Shaping a minibinder against Profftella bacterioferritin

The target was bacterioferritin from Profftella, a member of a family of iron-storage proteins. Its binding site was a mostly helical surface with an adjoining loop, where hydrophobic side chains lay among polar and charged ones. All structures and outcomes here are a model's predictions and have not been measured.

Target sequence: MKDNSSIIQVLNFQLINELSAANQYFLHSKICKNWGFIKISKKEYKESIEEMKHADQLIDRILMLNGEPNMRILHQFKVSKNIIEILKNDLKLEKISQITIKKGILSINKFNDYISQNILINILCDTEKHIYWLEMQLKLIKKIGLSHYIQL

Starting binder, 86 residues: MSLYEEFLEEAKSIGDEELRERLKEKMREIAEAFEAGEDITLEDILRMQEEISPDVPDGAYEELVLLAFDLMMLVMERKEERRARQ

Predicted starting complex, target first:
Amino acid sequence: MKDNSSIIQVLNFQLINELSAANQYFLHSKICKNWGFIKISKKEYKESIEEMKHADQLIDRILMLNGEPNMRILHQFKVSKNIIEILKNDLKLEKISQITIKKGILSINKFNDYISQNILINILCDTEKHIYWLEMQLKLIKKIGLSHYIQL
Amino acid sequence: MSLYEEFLEEAKSIGDEELRERLKEKMREIAEAFEAGEDITLEDILRMQEEISPDVPDGAYEELVLLAFDLMMLVMERKEERRARQ
Repeated sequence: MKDNSSIIQVLNFQLINELSAANQYFLHSKICKNWGFIKISKKEYKESIEEMKHADQLIDRILMLNGEPNMRILHQFKVSKNIIEILKNDLKLEKISQITIKKGILSINKFNDYISQNILINILCDTEKHIYWLEMQLKLIKKIGLSHYIQL
Repeated sequence: MSLYEEFLEEAKSIGDEELRERLKEKMREIAEAFEAGEDITLEDILRMQEEISPDVPDGAYEELVLLAFDLMMLVMERKEERRARQ
């Protein structure tokens, strides 16, 4: 009988990353909206939805492999107090995901599960795009100051 | 090298010495359970770290998450080795 337990554990670790990100970006969207920063709020909301789409794909694949999706554990990060902390805490989550996705893809390569690898690769692509955007925002704040940044 | 000794090697990535010491007892419990034949899952590893999380220094939580992944990988390797010997 084919044993998918290693693949399922890798997919579940990423599922926890995705759900944690979805939850955090959704909260950051609401916080930014409450502070009056509508553009950042909309970006955070869109990213939260993207993470839920990733979770959707992971859950479907785990179930297809006769695994149990882990929906009960989320990473804990401290509450963000300002825009800079929001961006930095988002970046921390994305970088964790980048590291664990790359390690996960490598670890399951020997099982020839191309579908699971493709899901992880597509998530990695979106993860690296989001990292690029976050680093660009932090760099911009450093260059022009927070007061000018929040007017963009 | 025992599973616990491998766990200790991975835990060197944790910069905070007090946090490393707190992890040792929990990691020993997991390693001993695995060697006793229990099925150690990702959830078991993450629960260990949830119990420690409320008191971690700023910035250490990311290290704990990455450690959980690496411990999961070690357990996975040991499970695969057992099955290959069957």

At the start, the binder's fourth helix laid V65, L66, F69 and M72 across a patch that included the target's F13, I96 and T100, while its third helix added L42, E43 and L46. Each mutant was compared with the parent sequence, meaning the best design up to that point, and was carried forward only if it ranked higher.

The first mutant, L66Y with F69Q, ranked far lower. In the parent, L66 had rested on the target's I96 and I99, and F69 on its F13, T100 and K103. The mutant could not be placed reliably on the target. Adding polar groups to this hydrophobic face may have been costly, though the two substitutions could not be judged separately.

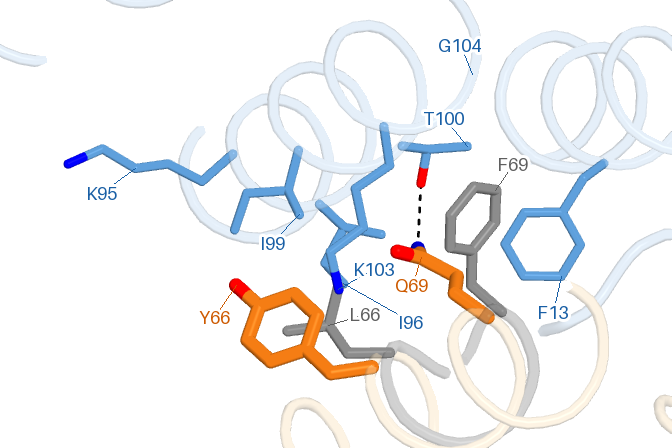
F69Q and L66Y near the target's F13, I96, I99 and K103, with old side chains in gray, new ones in orange and target residues in blue. Only one of the repeated predictions is pictured each time, with dashes for its possible hydrogen bonds; the discussion ignores those that don't recur across predictions.

Combining I40L, E43L and E80A sharply decreased predicted affinity. Position 40 made no lasting contact in either form. Leucine 43 only grazed the target's loop, where glutamate had lain against I73, and alanine 80 gave up a hydrogen bond to the target's S6 and a salt bridge to its K110. Both ends of the interface appeared to loosen.

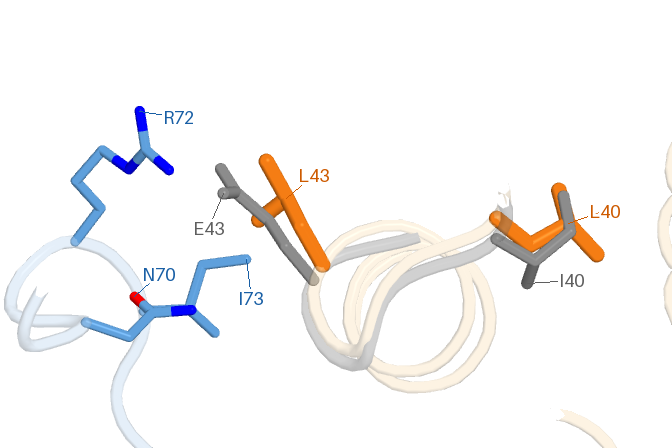
E43L and I40L with the target's N70, R72 and I73.

L42F alone was predicted to be deleterious. Leucine had sat against the target's N12 and F13. Phenylalanine kept those partners and also reached Q9, I16 and N70, while the binder's M72 lost the target's V10. The contacts did not clearly explain the result, but touching more residues evidently did not guarantee a better fit.

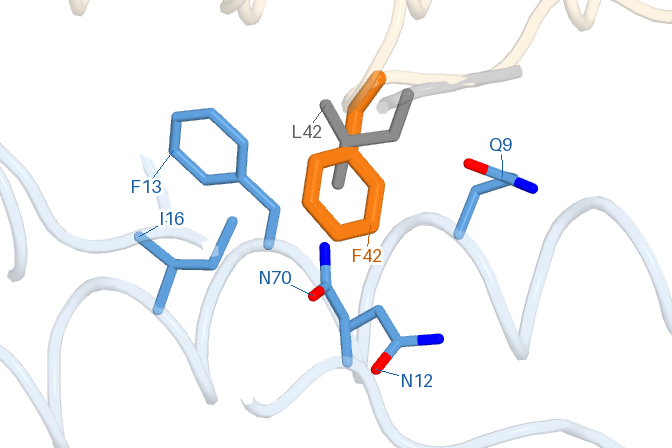
L42F among the target's Q9, N12, F13, I16 and N70.

With T41I, L42K and R83Q, the modelled interaction got much weaker. Isoleucine 41 stayed off the target, lysine 42 left the target's N12 and F13 for Q9, and glutamine 83 kept only a hydrogen bond where arginine had formed a salt bridge with the target's D3. A charged lysine was probably a poor partner for the aromatic F13, although it was not tested alone.

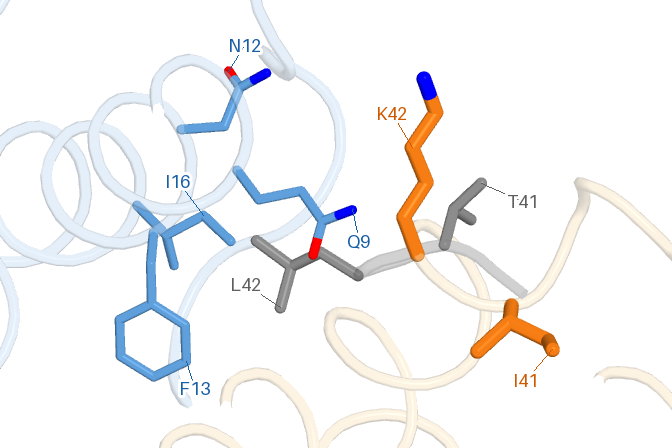
L42K and T41I beside the target's Q9, N12, F13 and I16.

Q49V ranked higher and became the parent sequence. Glutamine, on the third helix, had made no stable contact. Valine only brushed the target's L74, but the binder's L46 now settled against that leucine too. The gain may have been indirect, with a small hydrophobic neighbor helping the helix approach the loop.

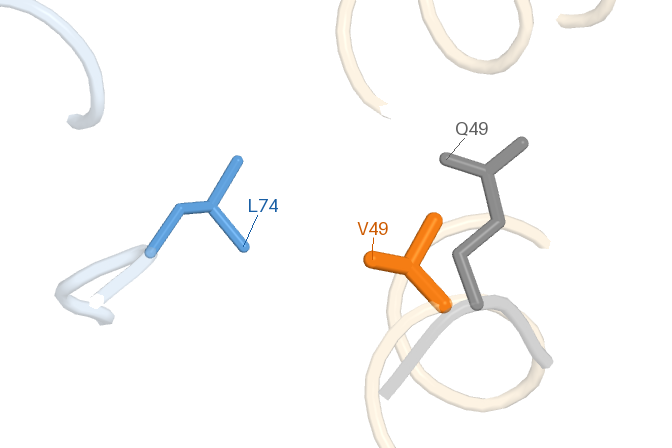
Q49V next to the target's L74.

Predicted affinity decreased steeply with T41A, M72F and R83W. Position 41 still only skimmed the target's Q9. Phenylalanine 72 kept the target's Q9 and V10 but lost F13, and tryptophan 83 abandoned the salt bridge to its D3. The binder's M76 also lost packing, suggesting that the bulky rings had unsettled this end of the fourth helix.

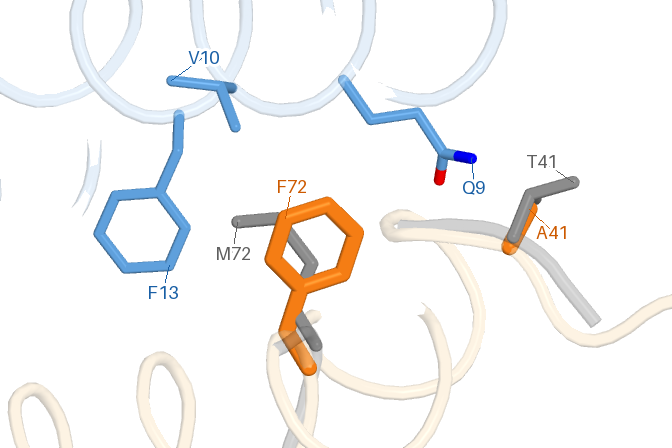
M72F and T41A with the target's Q9, V10 and F13.

The mutant carrying L42W, D70Q and K79Q ranked far below its parent. Tryptophan 42 still touched the target's F13 but lost N12, glutamine 70 lay against the target's K103 without the former salt bridge, and position 79 lost a faint contact with its Q9. The binder's V65 also came off the target's F13. Crowding and the missing charge pair were both plausible causes.

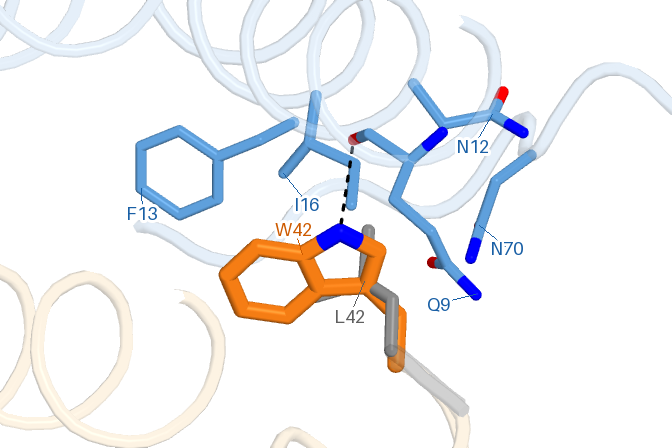
L42W among the target's Q9, N12, F13 and I16.

E62D was predicted to be neutral, so the parent was kept. Glutamate had made a hydrogen bond to the target's Q76 and a salt bridge to its K92, whereas the shorter aspartate retained only packing against I96. Those polar links apparently added little, as is common when water competes for them.

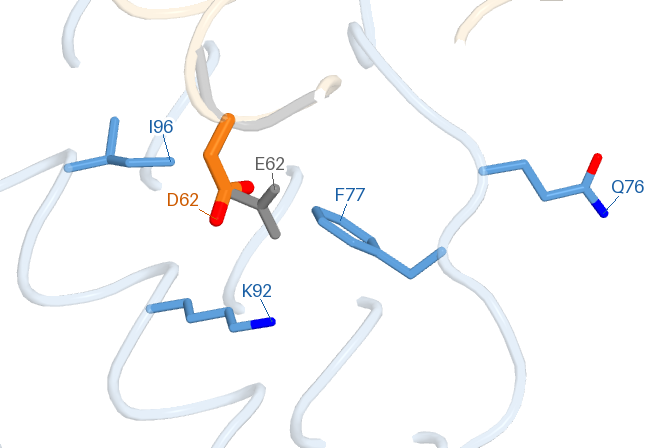
E62D with the target's Q76, K92 and I96.

E43M, E62M and F69V together were predicted to be strongly deleterious, and no dependable binding pose emerged. The glutamates had formed salt bridges with the target's R72 and K92, which methionine cannot do. Valine also offered far less surface than the ring that had spanned the target's F13, T100 and K103. The blame could not be divided among the three.

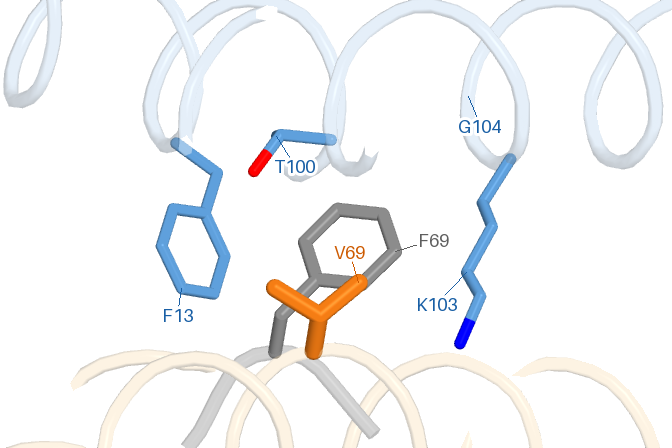
F69V facing the target's F13, T100, K103 and G104.

F69G on its own made the modelled interaction much weaker. Glycine scarcely reached the target's F13 and lost T100 and K103, and the binder's V65 slipped off F13 as well. This pointed to the ring as a central anchor, although glycine may also have destabilized the helix.

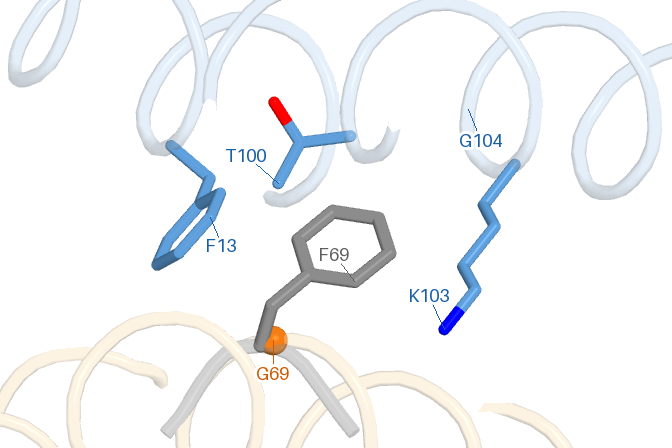
F69G facing the target's F13, T100, K103 and G104.

Predicted affinity increased with E43N and R47D, and both were carried forward. Glutamate 43 had hydrogen-bonded to the target's N70 and paired with its R72. Asparagine formed hydrogen bonds to both, while aspartate 47 supplied a salt bridge to R72 from a position that had made no lasting contact. Replacing a positive charge near that arginine with a negative one probably helped, though the pair was only tested together.

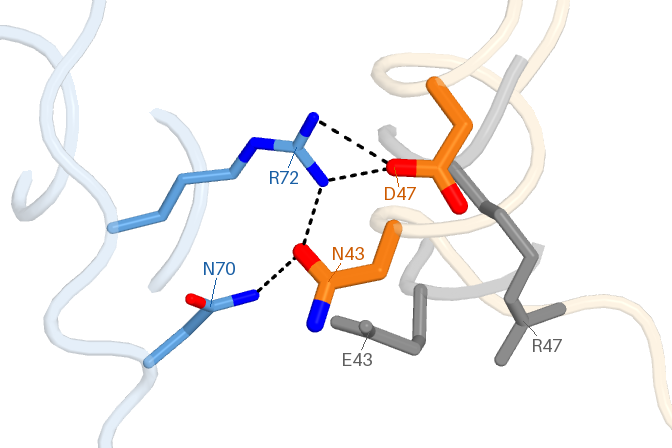
E43N and R47D with the target's N70 and R72.

The combination of L42M, L46I and F69I ranked much lower. Methionine 42 added the target's Q9 and N12 to its contacts, but isoleucine 46 lost the target's L74 and a backbone hydrogen bond to R72, and isoleucine 69 fell short of its K103. All three positions stayed hydrophobic, so side-chain shape seemed to matter too.

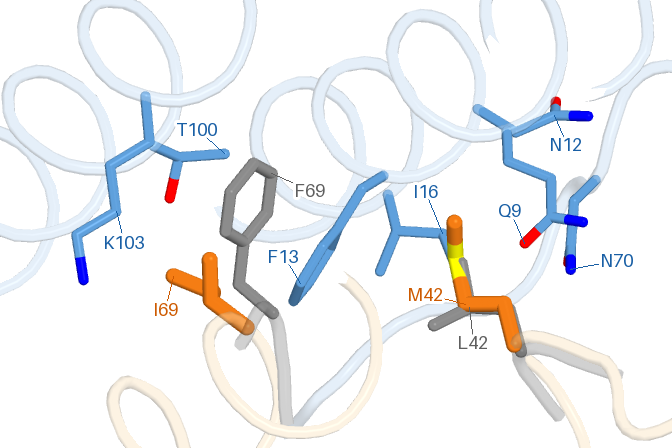
L42M and F69I with the target's Q9, F13, I16, T100 and K103.

N43E with Y61S caused a large decrease in predicted affinity. The restored glutamate left the target's N70 and R72 for H75, suggesting that the binder had shifted. Serine 61 made no lasting contact where tyrosine had leaned on that histidine. Either loss could have loosened the hold on the loop.

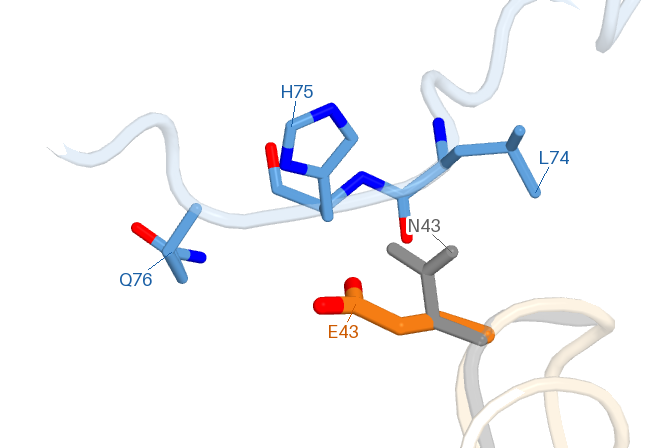
N43E near the target's L74, H75 and Q76, with the old binder laid onto the new pose.

The modelled interaction got weaker with E62W. Tryptophan kept glutamate's packing on the target's K92 and I96 and added L93. However, the binder's V65 lost the target's I96, and its E50 lost a salt bridge to the target's R72. A position that had tolerated shortening seemed unable to take a large ring without disturbing other contacts.

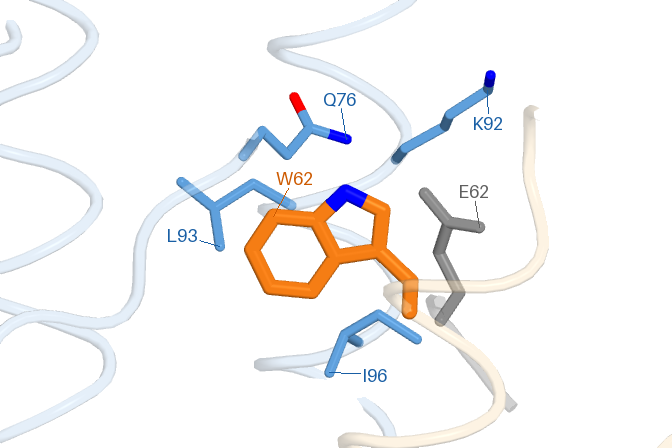
E62W with the target's Q76, K92, L93 and I96.

V65M, L66V and M76T were together predicted to be beneficial and gave the new parent sequence. Methionine 65 kept the target's F13 and I96 and extended to L74, linking the helical patch to the loop. Valine 66 held the target's I99 and exchanged I96 for K103, while threonine 76 preserved contacts with its S5, S6 and Q9. Methionine's longer reach was an appealing explanation, but no mutant isolated it.

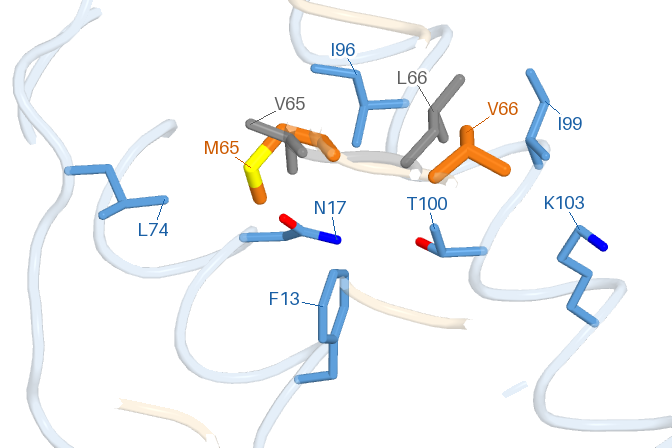
V65M and L66V with the target's F13, L74, I96, I99 and K103.

L42I with A68P ranked lower. Isoleucine 42 touched the target's Q9 in place of F13 and I16. Proline 68 still met the target's F13, as alanine had, but the binder's M65 lost both F13 and L74. Proline tends to distort a helix, which may have compounded the altered packing at position 42.

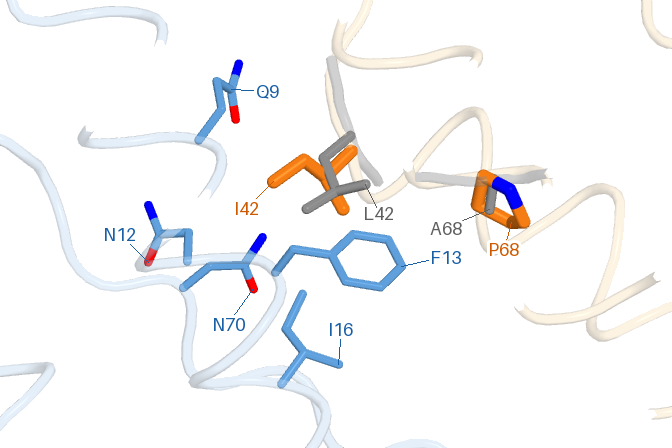
L42I and A68P with the target's Q9, F13 and I16.

Predicted affinity decreased with D47Q, E50A and E62D. Glutamine 47 reduced a salt bridge with the target's R72 to a hydrogen bond, and alanine 50 lost both its salt bridge to that arginine and its packing on L74. Aspartate 62 again let go of the target's K92. Since E62D had been neutral in an earlier parent, the charges removed around R72 were the likelier cause.

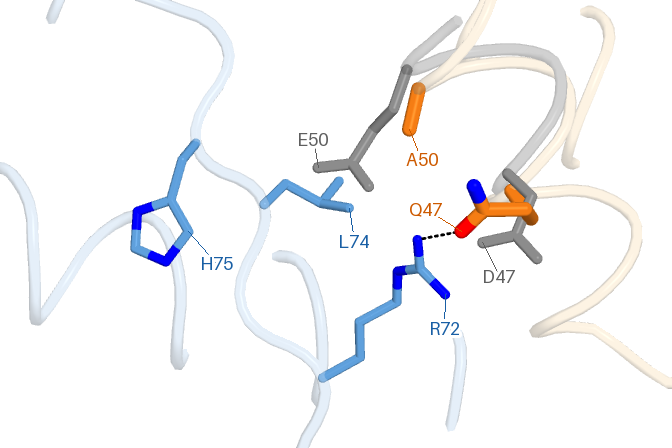
E50A and D47Q with the target's R72, L74 and H75.

The best design overall carried E43N, R47D, Q49V, V65M, L66V and M76T. It ranked far higher than the starting binder, and its interface was predicted with confidence.

Final binder: MSLYEEFLEEAKSIGDEELRERLKEKMREIAEAFEAGEDITLNDILDMVEEISPDVPDGAYEELMVLAFDLMMLVTERKEERRARQ

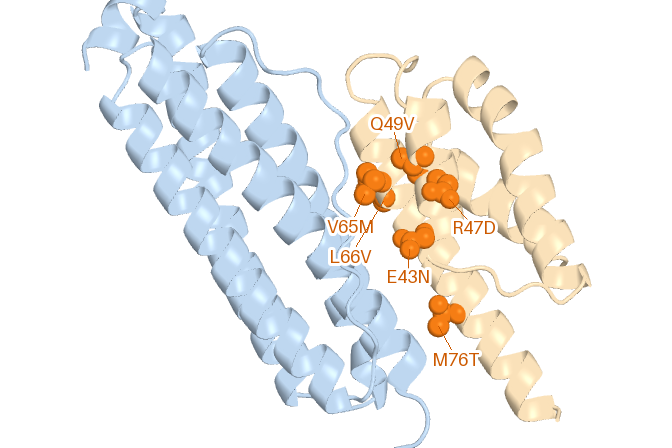
The whole final complex, with the target in pale blue, the binder in pale orange and side chains that differ from the start as orange spheres.

Taken together, the predictions favored a well-fitted hydrophobic core around the target's F13. Phenylalanine at binder position 69 and leucine at 42 had the clearest support, since every mutant that replaced either ranked lower, including single substitutions. Around them, the best design used leucine at 46, methionine at 65 and 72, and valine at 49 and 66. At the target's loop, the predictions favored asparagine at 43 and acidic side chains at 47 and 50 facing R72. Tyrosine 61, aspartate 70 and arginine 83 were also retained, though they were only tested alongside other substitutions, while position 62 accepted either acidic residue. The changes to avoid, by these predictions, were shrinking the anchor at 69, placing large rings at 42 or 62, and stripping negative charge from around the target's R72.